# Nanobody mutations against a DUF7793 domain-containing protein

Target, a DUF7793 domain-containing protein from Thalassotalea: MIQNQHGCVHIECQGNIIIATLTGAFNDLGANTYAQGVEKVVESFHENKYAILVDNTKLEGGTPEAYQIVEQHNQWLNSTSLVAKAFVVRSEVTTNLIKSLSPSVNQQTTKSFNEKSEAMKWLQTLLK

Starting nanobody (both chains are numbered sequentially): QVQLQESGGGLVQAGGSLRLSCAASGSIFSFNEMGWYRQAPGKLRELVAAIRSGGSTKYADSVKGRFTISRDNAKNTVYLQMNSLKAEDTAVYYCNAWNMVNNVLDIYWGQGTQVTVSS

Computed backbone of the complex, before any changes:
């Protein structure tokens, strides 16, 4: 049984903006790493407003179990002080697939961008 | 390079006890949080218990009162004392740890240890 993470996750913060970069194809462990990492950072903001940038430009997909974890994660986020989530993608197809596989995203204020810098500007404006 | 190694899993009768250990190697300082997740066949991985470096703890509702998490910061080791085990506690238990350094989050997982509770 292979227990290694599939999919690479990098999570950092700039102020109250969480920046998650997802690379490759994700299994359940990779999705848990993403979800748990973001949630731990959100908890460190307590009840303060925050935003998320998800860089999906190198995302190659995931297993059904990975998307179930992402849906549970988005249900949890919807009970927090999340102001907006920006998706950085090469194609809107990626964003549409994510929304289809995680319907709880539709309760969030979201926008897709081709450039990370434009996504950051949008989020910074909304957090003011 | 940080590695997490679980031990202490095995086969136990319902009502019995087990103590899991997870030792971190390659780390030069304490983690912000260490904890345990579990995954039963056909289910998603779920949090069991977590403990922060300051000692505060968090437990899944299903294990409160039966499981106790503790840590030894000097050994970079986390323990899970599991009492009054039930069949539904059967799962692979994974150690987890994380740090935030320079606003970058680092998360680590162990390879898992099997716990099987027979009736």
């Amino acid at each position: 049984m292979i227990q290694n993470q599939h999919g690479c996750v990098h999570i950092e913060c700039q102020g109250n903006i969480i920046i998650a970069t997802l690379t490759g194809a994700f299994n359940d462990l990779g999705a848990n790493t993403y979800a748990q990492g973001v949630e731990k950072v959100v908890e460190s903001f307590h009840e303060n407003k925050y935003a998320i940038l998800v860089d999906n430009t190198k995302l190659e997909g995931g297993t059904p179990e990975a998307y179930q974890i992402v849906e549970q994660h988005n249900q949890w986020l919807n009970s927090t002080s999340l102001v907006a989530k920006a998706f950085v993608v090469r194609s809107e197809v990626t964003t549409n697939l994510i929304k289809s596989l995680s319907p709880s995203v539709n309760q969030q204020t979201t926008k897709s961008f081709n450039e990370k810098s434009e996504a950051m500007k949008w989020l910074q404006t909304l957090l003011k | 390079q940080v590695q997490l190694q679980e031990s202490g899993g095995g086969l136990v009768q319902a009502g019995g006890s087990l103590r899991l250990s997870c030792a971190a190697s390659g780390s030069i300082f304490s983690f912000n949080e260490m904890g345990w997740y579990r995954q039963a066949p056909g289910k998603l991985r779920e949090l069991v218990a977590a403990i922060r470096s300051g000692g505060s703890t968090k437990y899944a509702d299903s294990v409160k009162g039966r499981f106790t998490i503790s840590r030894d910061n000097a050994k970079n080791t986390v323990y899970l004392q599991m009492n009054s085990l039930k069949a539904e506690d059967t799962a692979v238990y994974y150690c987890n740890a994380w740090n935030m350094v320079n606003n970058v989050l680092d998360i680590y997982w162990g390879q898992g240890t099997q716990v099987t509770v027979s009736s």

All structures and outcomes here come from computation, not from experiment.

## Asn96→Ile

Problem: The nanobody's framework residue Asn96 only grazes target Lys40. What does a hydrophobic isoleucine do here?

Solution: Predicted binding is essentially unchanged, and the starting design remains the baseline. Ile96 makes no lasting contact, and the asparagine apparently had little to lose.

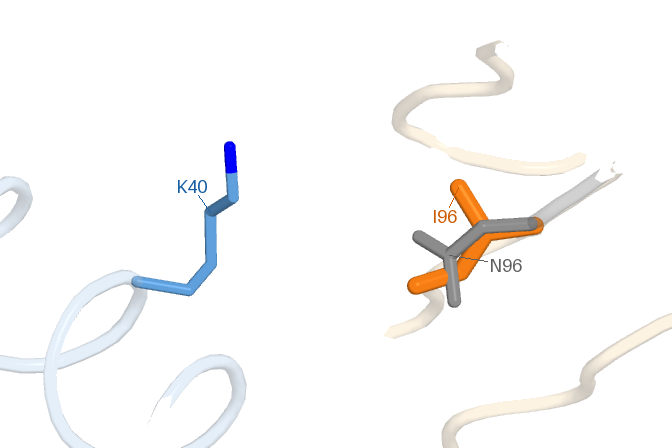
Asn96→Ile beside target Lys40, with the old side chain gray, the new one orange and the target blue. Throughout, dashed lines are the polar contacts of just the one model drawn; the text follows the consensus of the predictions, so the two can differ.

## Leu105→Tyr

Problem: In CDR3, Leu105 shares a backbone hydrogen bond with target Ile11 and rests against target Ile11 and Gly37. How does tyrosine compare?

Solution: It comes out far behind in the prediction and is dropped. The nanobody can no longer be placed reliably on the target, perhaps because the large, polar-tipped ring does not fit.

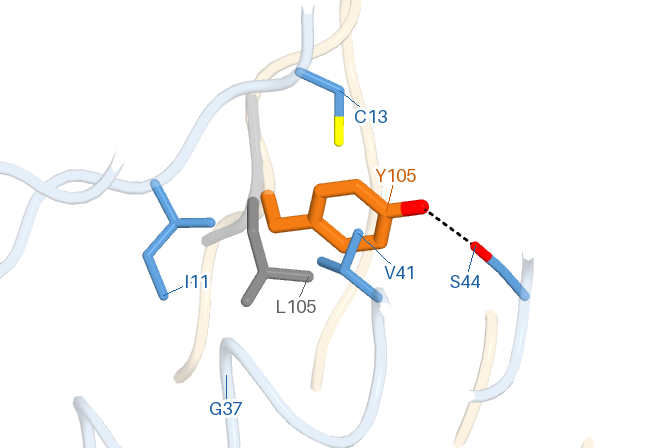
Leu105→Tyr with target Ile11, Cys13, Gly37, Val41 and Ser44.

## Leu105→Ile

Problem: What if the same leucine, lying against target Ile11 and Gly37, becomes its isomer isoleucine?

Solution: Predicted binding is much stronger, and this design becomes the baseline. Ile105 keeps leucine's contacts and adds target Lys40 and Val41. Target Gln36 gains a hydrogen bond from binder Asn96 and contact with Ile107, though it loses its packing against Tyr37. Branching nearer the backbone probably fits better between the target's strand and helix.

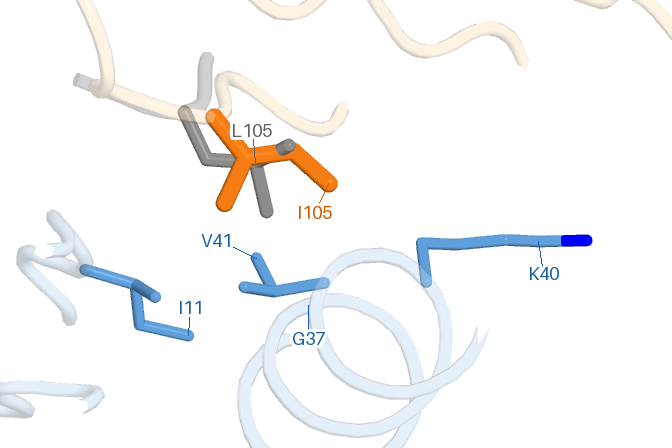
Leu105→Ile with target Ile11, Gly37, Lys40 and Val41.

## Arg52→Tyr/Asn96→Ser/Ile105→Leu

Problem: Arg52 in CDR2 forms a salt bridge with target Glu43 but lies near the similarly charged Lys40. Binder Asn96 hydrogen-bonds to target Gln36, and Ile105 touches target Ile11, Gly37, Lys40 and Val41. What happens when all three change?

Solution: The design falls far behind in the prediction, so the baseline stays. Tyr52 and Ser96 hold no stable contacts, and Leu105 loses target Lys40. Since leucine alone fared much worse than isoleucine, that reversal probably explains part of the loss.

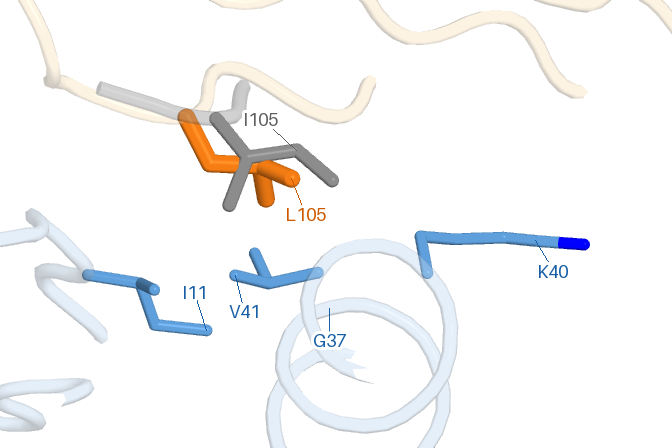
Ile105→Leu with target Ile11, Gly37, Lys40 and Val41.

## Asn103→Tyr

Problem: Asn103 in CDR3 leans on target Cys13, and their backbones are hydrogen-bonded. What follows from placing tyrosine here?

Solution: Predicted binding is much weaker, and asparagine stays. No reliable binding arrangement emerges, so the cause is uncertain, but a bulky ring may disturb the loop's pairing with the target strand.

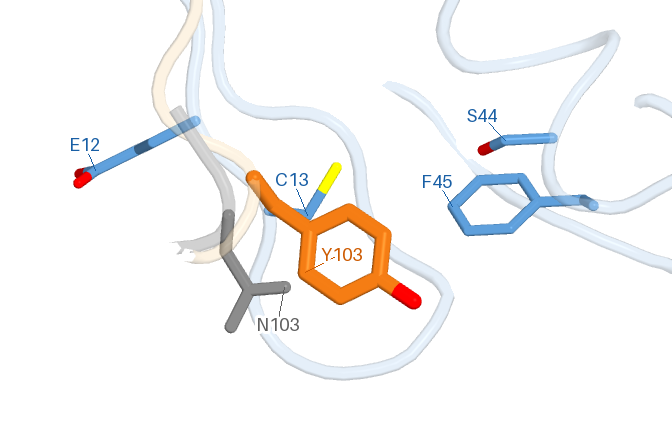
Asn103→Tyr with target Glu12, Cys13, Ser44 and Phe45.

## Asn96→Thr

Problem: In this baseline, binder Asn96 hydrogen-bonds to target Gln36. How does threonine, another small polar residue, fare?

Solution: Threonine comes out behind in the prediction and is not kept. It only brushes Gln36, probably because its hydroxyl has less reach than the amide. The earlier tolerance of isoleucine fits this reading, as the starting design had no such bond to lose.

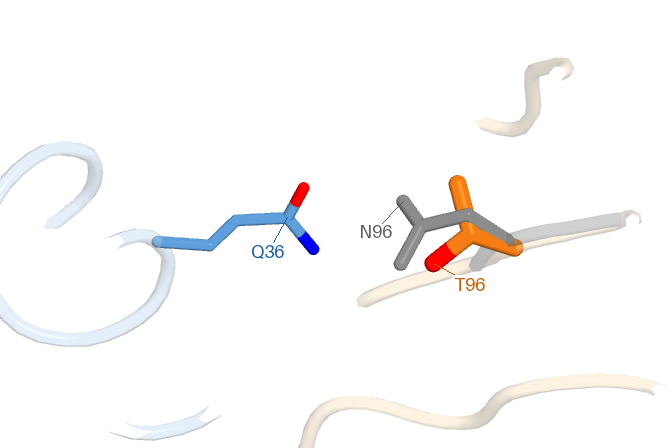
Asn96→Thr with target Gln36.

## Met100→Phe

Problem: Met100 in CDR3 makes only glancing contact with target Val41 and Ser44. What does phenylalanine change?

Solution: The design comes out ahead in the prediction and becomes the baseline. Phe100 settles against target Cys13, Val41 and Ser44. Its broad, rigid ring likely covers this largely nonpolar patch better than flexible methionine does.

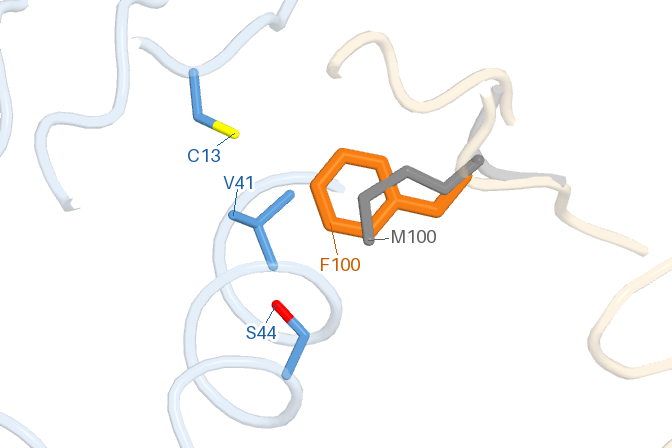
Met100→Phe with target Cys13, Val41 and Ser44.

## Val104→Ser

Problem: Val104 in CDR3 sits against target His10. What is the effect of a smaller, polar serine?

Solution: Predicted binding is weaker, so valine remains. Ser104 hydrogen-bonds to the backbone of target Ile11 but gives up the His10 contact, and binder Phe100 loses target Ser44. The new bond apparently does not repay the lost packing.

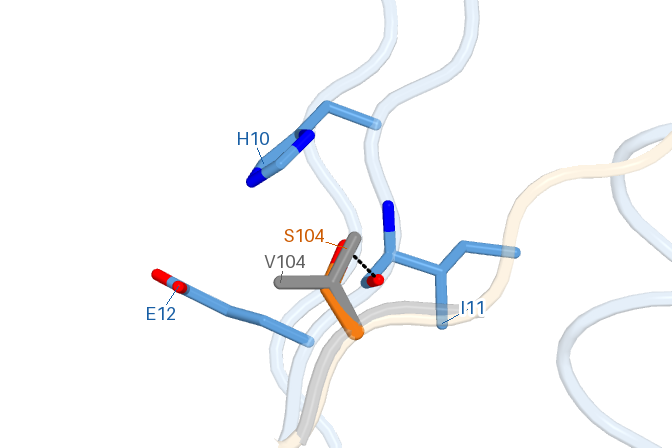
Val104→Ser with target His10, Ile11 and Glu12.

## Ile28→Asp/Asn102→Arg/Asn103→Gly

Problem: Ile28 in CDR1 and Asn102 in CDR3 have no regular target partner, while Asn103 meets target Cys13 through packing and a backbone hydrogen bond. How does this combination perform?

Solution: It lands behind the baseline in the prediction and is set aside. Asp28 and Arg102 stay unengaged, and Gly103 keeps the hydrogen bond but loses the packing. That loss and glycine's flexibility may matter, although no mutation here is tested alone.

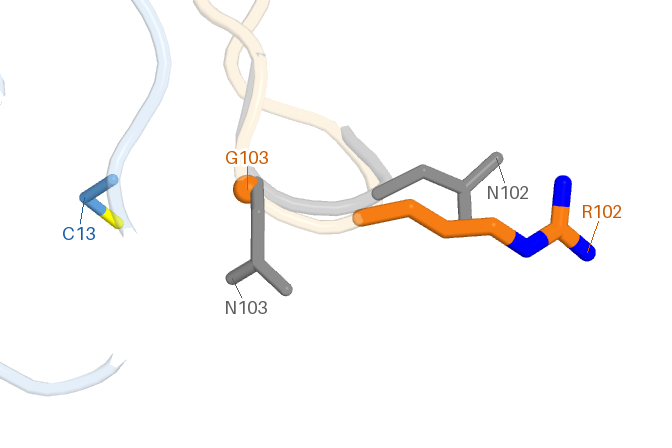
Asn102→Arg/Asn103→Gly with target Cys13.

## Val101→Lys

Problem: Val101 lies in CDR3 but does not consistently touch the target. Does a positive charge here matter?

Solution: The prediction is about level, and the baseline stands. Lys101 finds no partner either, which suggests that this side chain faces solvent.

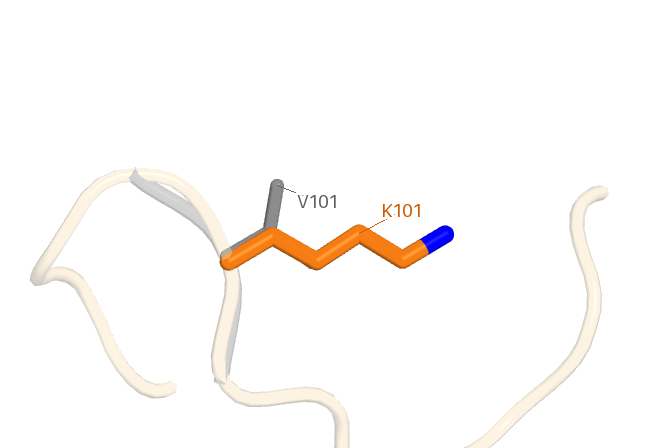
Val101→Lys, with no target residue near enough to draw.

## Trp98→Ile

Problem: Trp98 in CDR3 lies against target Lys40. What happens with a smaller, aliphatic isoleucine?

Solution: Predicted binding becomes much weaker, and tryptophan is retained. Ile98 touches target Gln36 and Lys40, but binder Val104 loses target His10, and binder Ile105 and Ile107 both lose target Gly37. The large indole ring may help hold the rest of CDR3 in position.

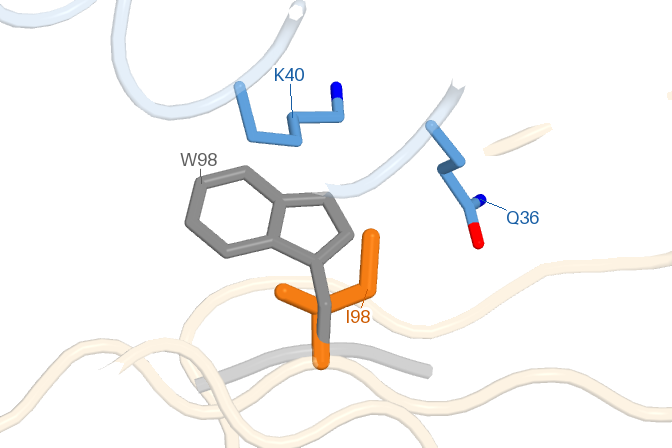
Trp98→Ile with target Gln36 and Lys40.

## Ile28→Ser

Problem: Ile28 in CDR1 makes no lasting contact with the target. What does serine do in its place?

Solution: Predicted binding hardly moves, so the baseline is unchanged. Ser28 is also out of contact, which probably explains the indifference.

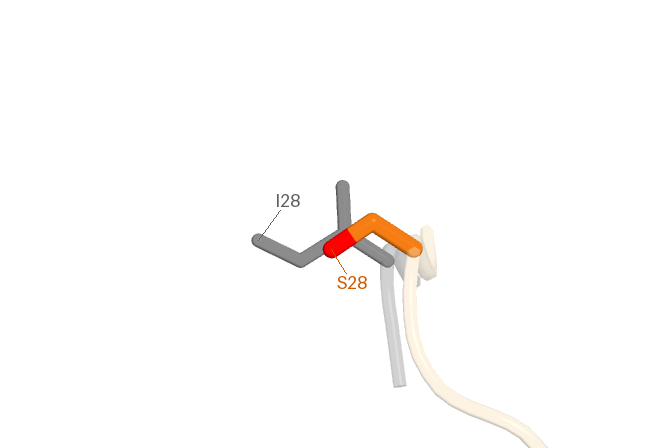
Ile28→Ser, with no target residue near enough to draw.

## Phe100→Leu

Problem: Binder Phe100 covers target Cys13, Val41 and Ser44. How does leucine, also hydrophobic, compare?

Solution: Leucine comes out behind in the prediction, and phenylalanine stays. Like methionine before it, Leu100 merely skims Val41 and Ser44. The patch seems to reward the ring's size and shape, beyond hydrophobicity alone.

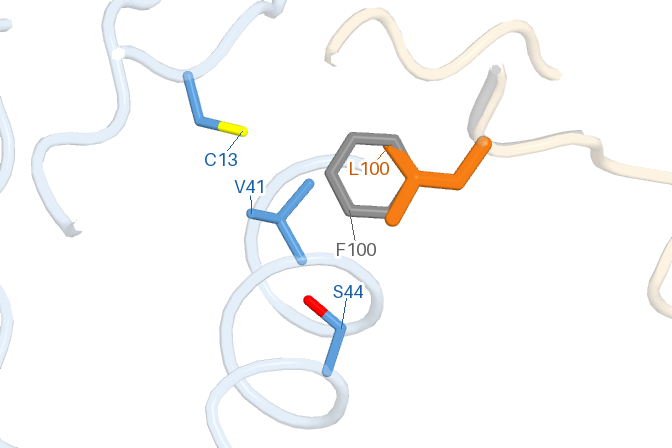
Phe100→Leu with target Cys13, Val41 and Ser44.

## Ile28→Ser/Ser30→Ile/Asn99→Arg

Problem: Ile28 and Ser30 in CDR1 and Asn99 in CDR3 all lack stable target contacts. What comes of changing them together?

Solution: Predicted binding is stronger, and all three mutations enter the baseline. None of the new residues engages the target, so the contacts do not explain the gain. Ile28→Ser alone was neutral, which points to one of the other mutations or to a combined effect.

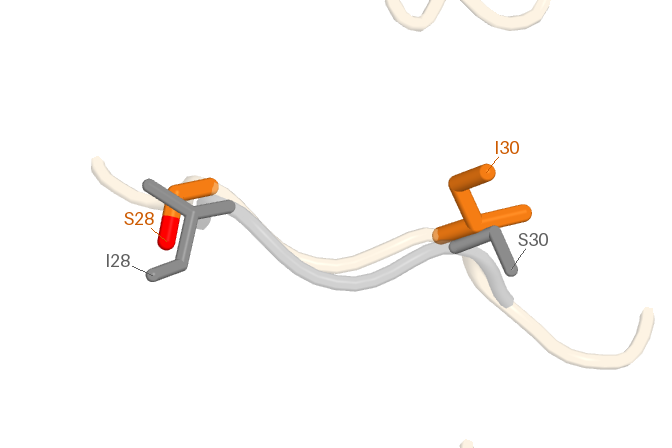
Ile28→Ser/Ser30→Ile, with no target residue near enough to draw.

## Arg52→Leu/Asn96→Arg/Ile107→Phe

Problem: Binder Arg52 sits near the positive charge of target Lys40, and Asn96 hydrogen-bonds to target Gln36. Ile107 in CDR3 rests on target Thr33, Gln36 and Gly37. How does the design respond when all three are replaced?

Solution: It comes out far behind in the prediction, and the baseline holds. Leu52 has no stable contact, Arg96 bonds to target Asn32 and Thr33 instead, and Phe107 keeps isoleucine's partners. In the framework, Leu44 trades target Gln68 and Ile69 for Asp28, while target Leu29 passes from binder Trp109 to Arg45. The larger residues at 96 and 107 may shift the nanobody, but the individual effects cannot be separated.

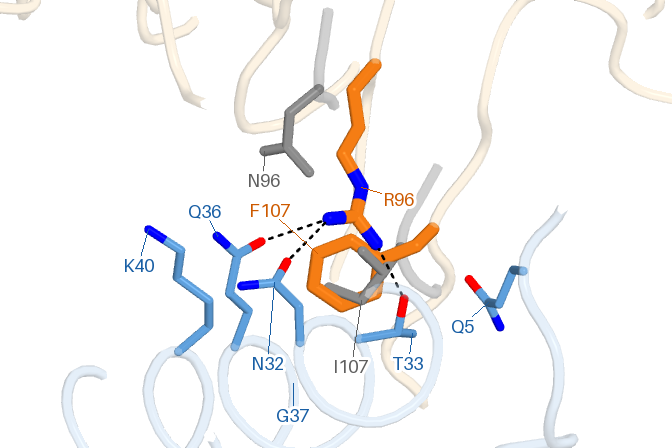
Asn96→Arg/Ile107→Phe with target Gln5, Asn32, Thr33, Gln36, Gly37 and Lys40.

## Ile28→Ser/Ser30→Ile/Asn99→Arg/Met100→Phe/Leu105→Ile

These accumulated mutations give the best design overall, with a confidently modelled interface and much stronger predicted binding than the start.

Final sequence: QVQLQESGGGLVQAGGSLRLSCAASGSSFIFNEMGWYRQAPGKLRELVAAIRSGGSTKYADSVKGRFTISRDNAKNTVYLQMNSLKAEDTAVYYCNAWRFVNNVIDIYWGQGTQVTVSS

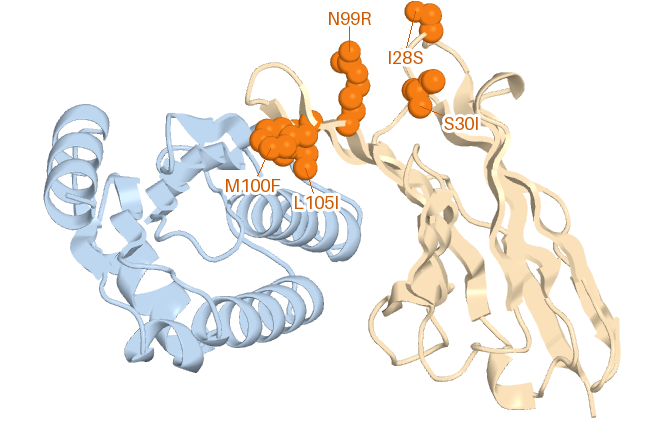
The final complex, with the target pale blue, the nanobody pale orange and the side chains that differ from the start as orange spheres.

## What this target wants from a binder

The predictions favor a CDR3 whose backbone pairs with the target strand, Asn103 with target Cys13 and Ile105 with target Ile11. Around that pairing they favor nonpolar side chains of particular shapes: isoleucine at 105 between strand and helix, phenylalanine at 100 over target Cys13, Val41 and Ser44, tryptophan at 98 against target Lys40, and valine at 104 against target His10.

Along the helix, they favor asparagine at 96 for its hydrogen bond to target Gln36. The final model also has binder Glu33 in a salt bridge with target Lys40, Tyr37 bonded to target Gln36, and Ile107 and Trp109 around target Thr33, although none of these is varied alone.

The predictions disfavor tyrosine at 103 or 105, leucine at 105, aliphatic replacements for the rings at 98 and 100, serine at 104 and threonine at 96. Binder positions 28 and 101 tolerate the single polar substitutions tried.